# Tuning a helical minibinder against a VOC domain protein

The target is a VOC (vicinal oxygen chelate) domain-containing protein from Pseudomonadota, possibly a single domain of a longer chain. Its binding site spans strands, adjoining loops and a few helical residues, and offers a mix of charged, polar and aromatic side chains.

Target sequence: MKLKFSHVDVLVEDLEEACRYYARVFSARISKTLDWQRDGLHVRYAIVMFGAKRLMLVQPFTGNLKALMDSNGEGTIYRHCYSTPDIEAAYDELIDAGVQPENENGKPLSRDNLQSPSGTRIIWLPKRFGHFSIELLEEKELEAFIKDAFAEEPAQIF

The binder has 92 residues and meets this site with two helices.

Starting binder sequence: SRAARRAINKAQSKLSEMASELGKKYGLTPAMISEVIQRAFSKLKKLILEHGGDTDDPEILEKIYEESVKELEEVVEELKERARRRRGRRRR

Structure prediction before any mutation:
Amino acid sequence: MKLKFSHVDVLVEDLEEACRYYARVFSARISKTLDWQRDGLHVRYAIVMFGAKRLMLVQPFTGNLKALMDSNGEGTIYRHCYSTPDIEAAYDELIDAGVQPENENGKPLSRDNLQSPSGTRIIWLPKRFGHFSIELLEEKELEAFIKDAFAEEPAQIF
Amino acid sequence: SRAARRAINKAQSKLSEMASELGKKYGLTPAMISEVIQRAFSKLKKLILEHGGDTDDPEILEKIYEESVKELEEVVEELKERARRRRGRRRR
Repeated sequence: MKLKFSHVDVLVEDLEEACRYYARVFSARISKTLDWQRDGLHVRYAIVMFGAKRLMLVQPFTGNLKALMDSNGEGTIYRHCYSTPDIEAAYDELIDAGVQPENENGKPLSRDNLQSPSGTRIIWLPKRFGHFSIELLEEKELEAFIKDAFAEEPAQIF
Repeated sequence: SRAARRAINKAQSKLSEMASELGKKYGLTPAMISEVIQRAFSKLKKLILEHGGDTDDPEILEKIYEESVKELEEVVEELKERARRRRGRRRR
């Protein structure tokens, strides 16, 4: 399958402080702050761009990511994120390779459930090397999401 | 300081968990739970600023946390009343 590296997800204790650091030190572009609160997981996150490179800063408040930050510390890289031009083909190639794709809750993901309420289809691979997670995203949908995160519109009310 | 940052993050985690638990108990919508959390976090940050910013004094942090819990509970009560009115009539 064709993959392009997109970003890593990095745990931080204070998202606003971390964003200010990257903006001040590296003149990085910082996206609006996004908030995800669902099913016992609460995080805030933002995308940091320096040139063509990017990372996602994630401040967890609850759930497994909070526990991971408490045990492993701030700065833990817990996810590598890749895009593919054809997420459905990537799903089929994983199945053919004997890998069961997962949803955001770590449960088996069926091909028919690739649709996402966020508008970005995402596949997670089963964790194999400790807490490390791999995420695959549909390229065009990811590009639209990134563009929207940097839009000048006011932050959406959650 | 790092110690103050960790203490503030711990307080935020406790407030977020409390809001979710009370929201589930009283049937608040996800949007209402997010409002509870946001107002509790805003109160917490306001109180930290009133004490000169990034304090790591445990007695001050405990007091700030307790006041933030009071704000959280007040917002829950406000939103419980809103949720009752939206559900319409109750059995008599």

All structures and outcomes described here are predictions from computer models, and none has been checked at the bench. Each round applies one or two swaps to the template, meaning the best design so far, and compares the variant with it. Target residues are always labelled as such; all others belong to the binder.

## Both helices around target H42 and F61

Round 1 tests N9A on helix 1, where the asparagine forms a hydrogen bond with target K66. The swap is predicted to be strongly deleterious, and N9 stays. The variant cannot be placed reliably on the target, so its contacts are unknown. Alanine has no amide to donate or accept hydrogen bonds, which suggests that this polar link helps seat the helix.

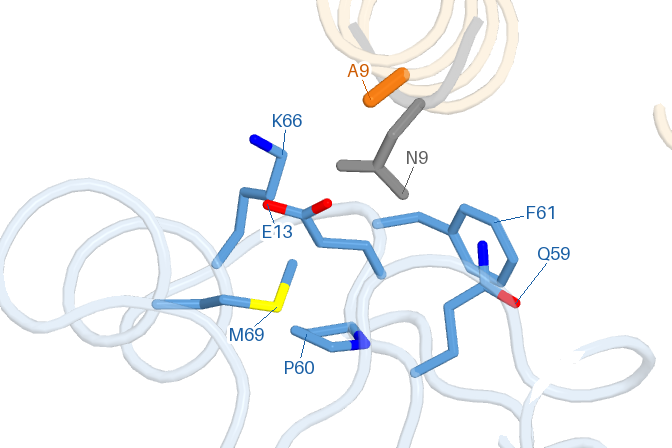
N9A laid onto the template's pose, with the old side chain in gray, the new one in orange, and target residues including Q59, F61 and K66 in blue. Each close-up shows one of several predicted models, with close polar atoms joined by dashes; a bond that most other predictions lack is treated as absent in the text.

Round 2 moves to helix 2 with I37L, at an isoleucine that rests against target H42. The prediction is deleterious, and the template is unchanged. No trustworthy binding geometry emerges. Leucine is the same size as isoleucine but branches one carbon farther from the backbone, so this spot probably depends on shape as well as hydrophobicity.

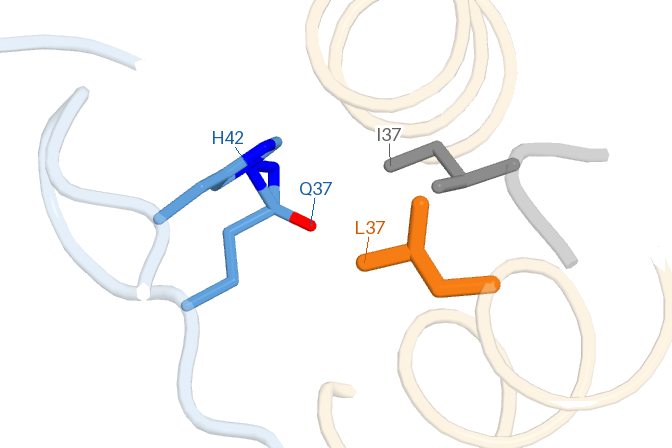
I37L beside target Q37 and H42.

In round 3, E17L replaces a helix 1 glutamate that lies against target T62. This is predicted to be beneficial, and L17 enters the template. Leucine touches the same threonine, so the contacts alone do not explain the gain.

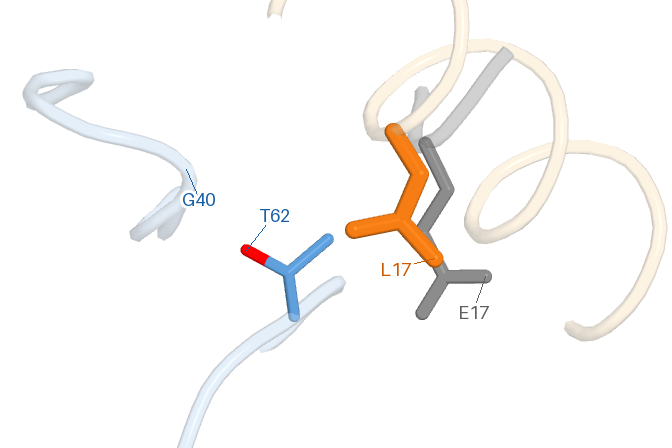
E17L with target G40 and T62.

Round 4 tries F41Y on helix 2, where the phenylalanine ring contacts target H42, R44 and F61. A strongly deleterious effect is predicted, and the swap is dropped. The model finds no dependable arrangement for the complex. Tyrosine adds only a hydroxyl, but there may be no room for a longer ring side chain among these neighbours.

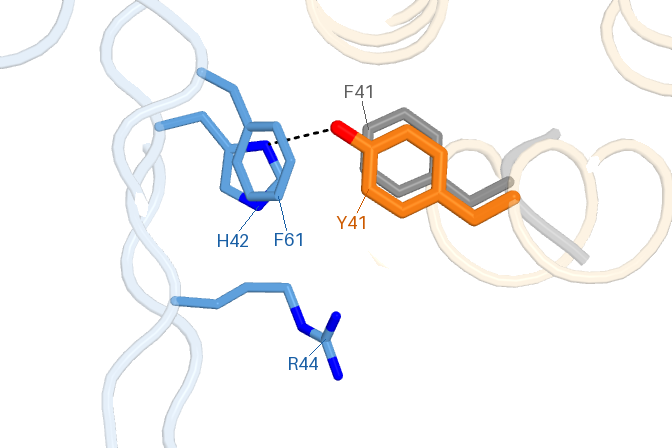
F41Y among target H42, R44 and F61.

Round 5 makes S20I on helix 1, at a serine that only grazes target G40. The change is predicted to be beneficial and joins L17 in the template. Isoleucine fits against target G40 and T62. Elsewhere, N9 gains a hydrogen bond to the backbone of target E13, while I37 loses contact with target Q37. Glycine has no side chain, so a larger nonpolar group plausibly fills space beside it that serine leaves open.

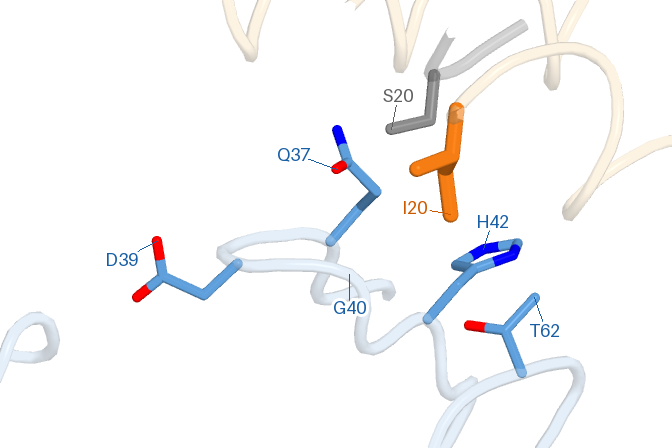
S20I near target Q37, D39, G40, H42 and T62.

## Helix 2 along the strand at target Q37

Round 6 examines S34H, where the serine hydrogen bonds to target Q37. It is predicted to be strongly deleterious, so S34 remains. Histidine leans on target D35 instead. The backbone of P30 loses its own bond to target Q37, and I20 leaves target T62, although R5, N9 and Q12 gain polar contacts. The bulky ring probably keeps helix 2 from sitting close to the strand.

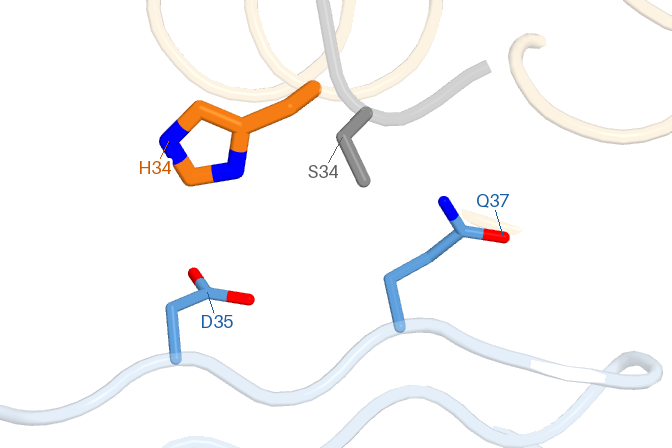
S34H with target D35 and Q37.

Round 7 combines I33S+Q38K. In the template, I33 lies against target Q37 and Q38 hydrogen bonds to target R44. The pair is predicted to be strongly deleterious and is not kept. S33 hardly reaches target Q37, K38 finds no stable partner, and the P30 backbone bond disappears. Lost nonpolar contact and a lysine placed near an arginine could both contribute, but this round cannot separate them.

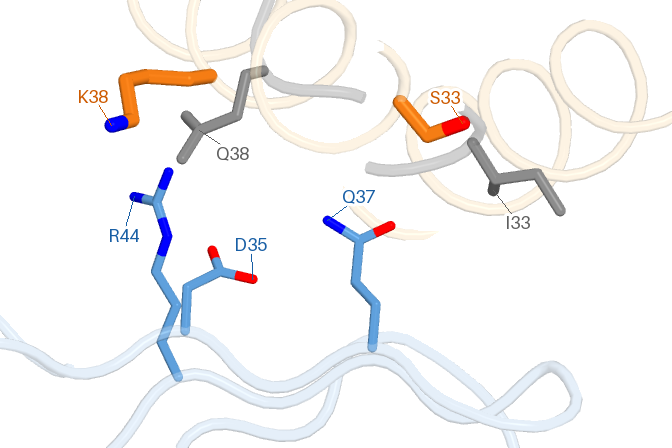
I33S+Q38K with target D35, Q37 and R44.

Round 8 tests P30L, at the proline whose backbone bonds to target Q37. The predicted effect is deleterious, and the template keeps its proline. Leucine preserves the bond and adds contact with target R38, but I20 loses touch with target T62. One reading is that fitting leucine here shifts the binder at a cost to helix 1.

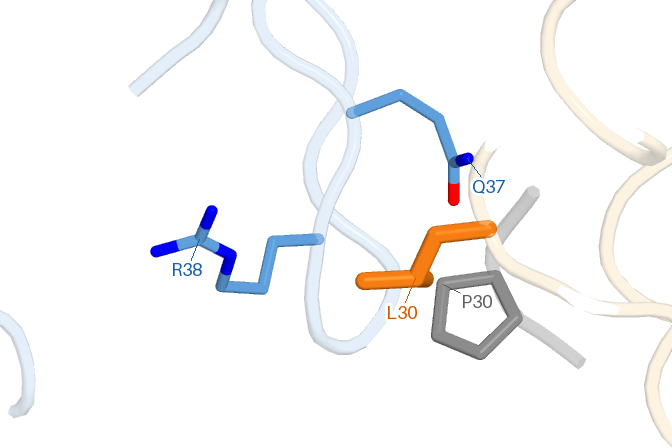
P30L next to target Q37 and R38.

Round 9 pairs S34A+K45Y. S34 hydrogen bonds to target Q37, while K45, which starts out in a salt bridge with target E16, only brushes it in this template. Together the swaps are predicted to be strongly deleterious, and both are discarded. A34 makes only glancing contact with target Q37, as does Y45 with target R44, and both Q38 and F41 lose their hold on that arginine. Removing the serine hydroxyl is a plausible cause, though the tyrosine may share the blame.

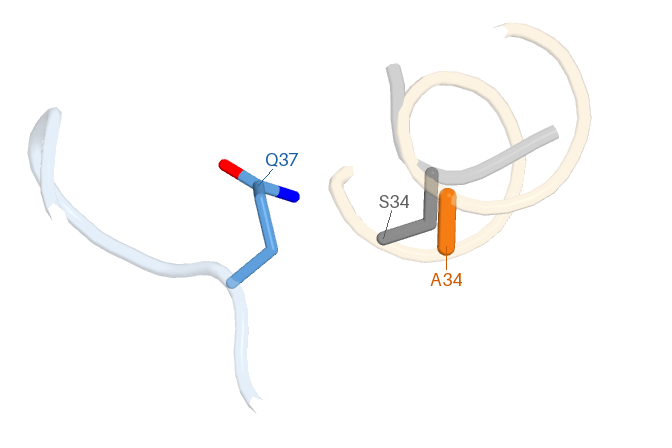
S34A beside target Q37.

Round 10 applies I33S alone, again replacing the isoleucine that covers target Q37. This single swap is predicted to be strongly deleterious, so I33 stays. Serine makes no lasting contact with the target. As in round 7, the P30 backbone bond is lost and S13 no longer rests on target F61. I33S is therefore enough for a large penalty without Q38K, probably because isoleucine braces the glutamine to which its neighbours hydrogen bond.

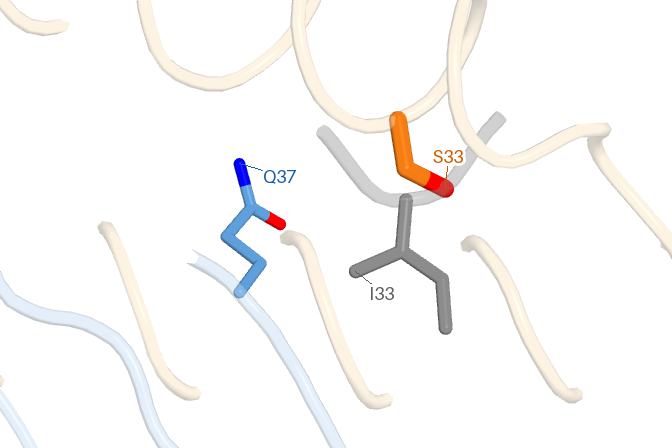
I33S beside target Q37.

Round 11 returns to the isoleucine lying on target H42 with I37Y. The variant is predicted to be deleterious and is set aside. Tyrosine touches target D35, Q37 and H42 and hydrogen bonds to the aspartate. However, I33 and S34 lose their contacts with target Q37, and I20 parts from target T62. The large ring seems to win its contacts by displacing more useful ones.

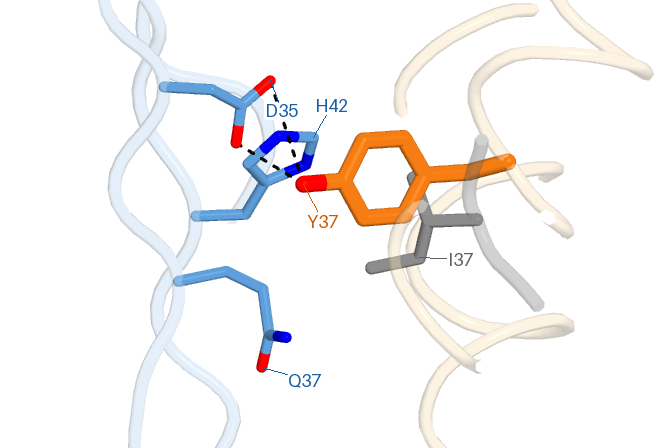
I37Y with target D35, Q37 and H42.

In round 12 the swap is P30D, at the proline linked through its backbone to target Q37. It is predicted to be beneficial, and D30 joins L17 and I20 in the template. Aspartate retains the backbone bond and settles against target R38, although it lies near the like-charged target D39 and Q38 loses its bond to target R44. Leucine reaches target R38 too, so the advantage may come from placing a small, negative side chain beside that arginine.

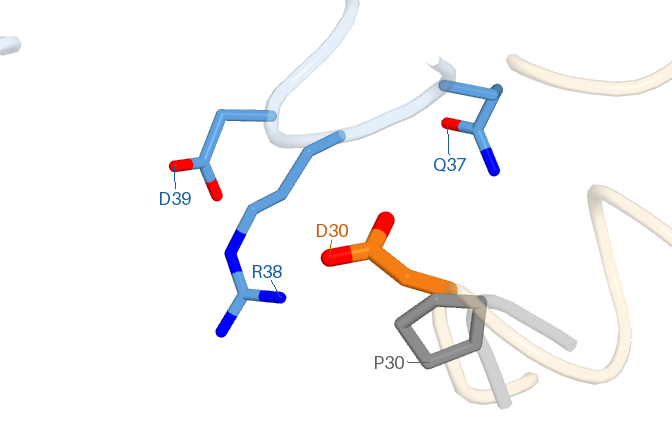
P30D with target Q37, R38 and D39.

## The face over target H42 and R44

Round 13 tries S16N on helix 1, where the serine hydrogen bonds to target H42. The prediction is strongly deleterious, leaving S16 in place. The variant has no reliably modelled position on the target. Asparagine can also form hydrogen bonds, but its larger amide may not fit a gap suited to a hydroxyl.

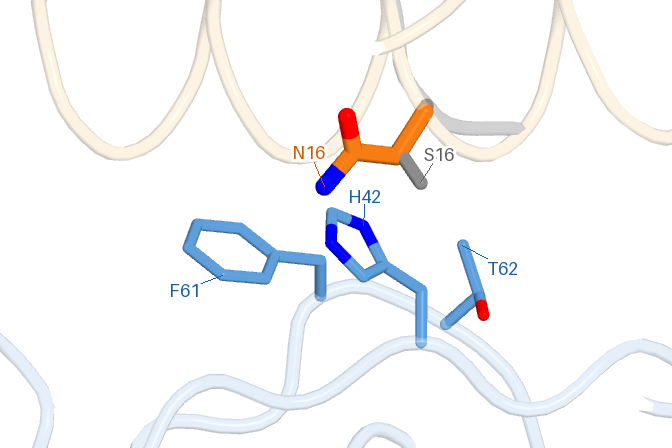
S16N laid onto the template's pose, with target H42, F61 and T62.

Round 14 changes both helices with L17E+F41S. By now L17 only skims target T62, while F41 contacts target H42, R44 and F61. The combination is predicted to be beneficial and becomes the template, undoing the round 3 swap. E17 rests on target T62, and S41 hydrogen bonds to target R44. S16 now also presses against target H42, D30 bonds to the backbone of target D39, and the S34 backbone bonds to target Q37. Removing the ring may let the helices settle closer, but neither swap is tested alone on this template, so the credit belongs to the pair.

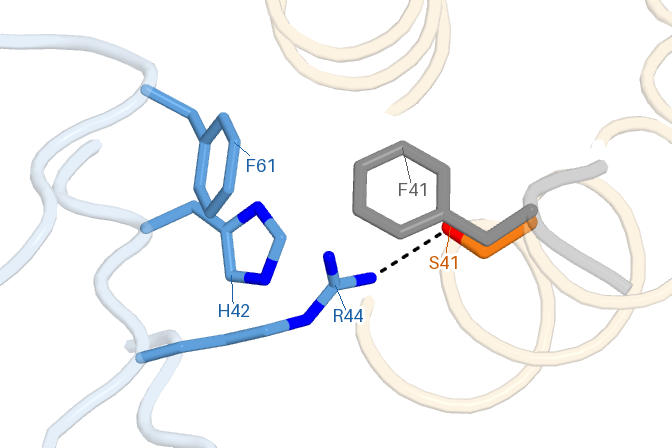
F41S among target H42, R44 and F61.

## Helix 2 at the loop around target D39

Round 15 tests D30K+S34N. D30 touches target R38 and hydrogen bonds to target Q37 and the backbone of target D39, while S34 bonds to target Q37 through both side chain and backbone. The pair is predicted to be strongly deleterious, and the template stands. K30 forms a salt bridge with target D39, N34 contacts target Q37 and bonds to its backbone, and R2 gains salt bridges with target E13, E17 and E74. Meanwhile, I33 loses target Q37. The new charge pairs apparently cannot replace the close fit along the strand, though either swap could be responsible.

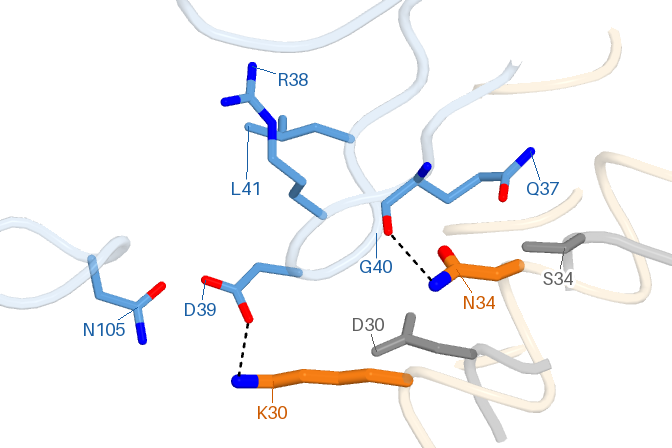
D30K+S34N with target residues including Q37, R38, D39 and G40.

## The whole interface

The best design overall is the round 14 template, which differs from the start by S20I+P30D+F41S. It is predicted to be far better than the starting design, and its interface is modelled with confidence.

Final binder sequence: SRAARRAINKAQSKLSEMAIELGKKYGLTDAMISEVIQRASSKLKKLILEHGGDTDDPEILEKIYEESVKELEEVVEELKERARRRRGRRRR

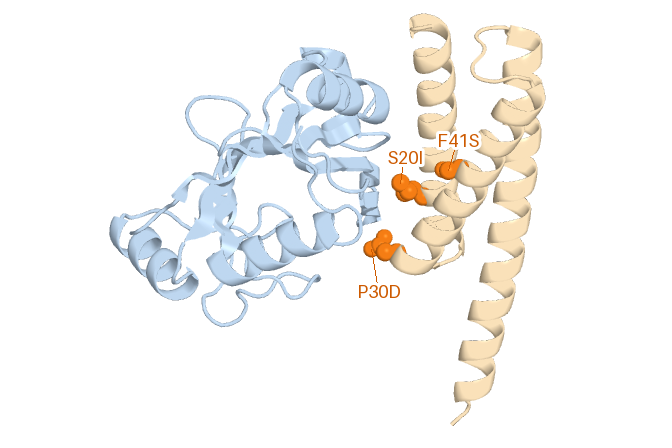
The final complex, with the target in pale blue, the binder in pale orange, and the side chains changed by S20I+P30D+F41S as orange spheres.

On helix 1, the predictions favor an asparagine at position 9, which in the final design bonds to target D14, Q59 and the backbone of target E13. They also favor a small serine at 16 against target H42, and a nonpolar isoleucine at 20 over target G40 and T62. Position 17 is less settled, since leucine and glutamate each appear in an improved design. R5 and R6 pair with target D14 and E13, and Q12 and S13 lie on target F61, though no round varies them.

On helix 2, the predictions favor a close fit around target Q37: aspartate at 30 beside target R38, isoleucine at 33, serine at 34, and isoleucine at 37 against target H42. Serine at 41 is favored in company with E17. The changes to avoid are trimming N9 or I33, reshaping I37, placing leucine at 30, enlarging S16 or S34, and putting tyrosine at 41. New contacts generally do not improve the prediction when they come at the expense of the fit around target Q37 and T62.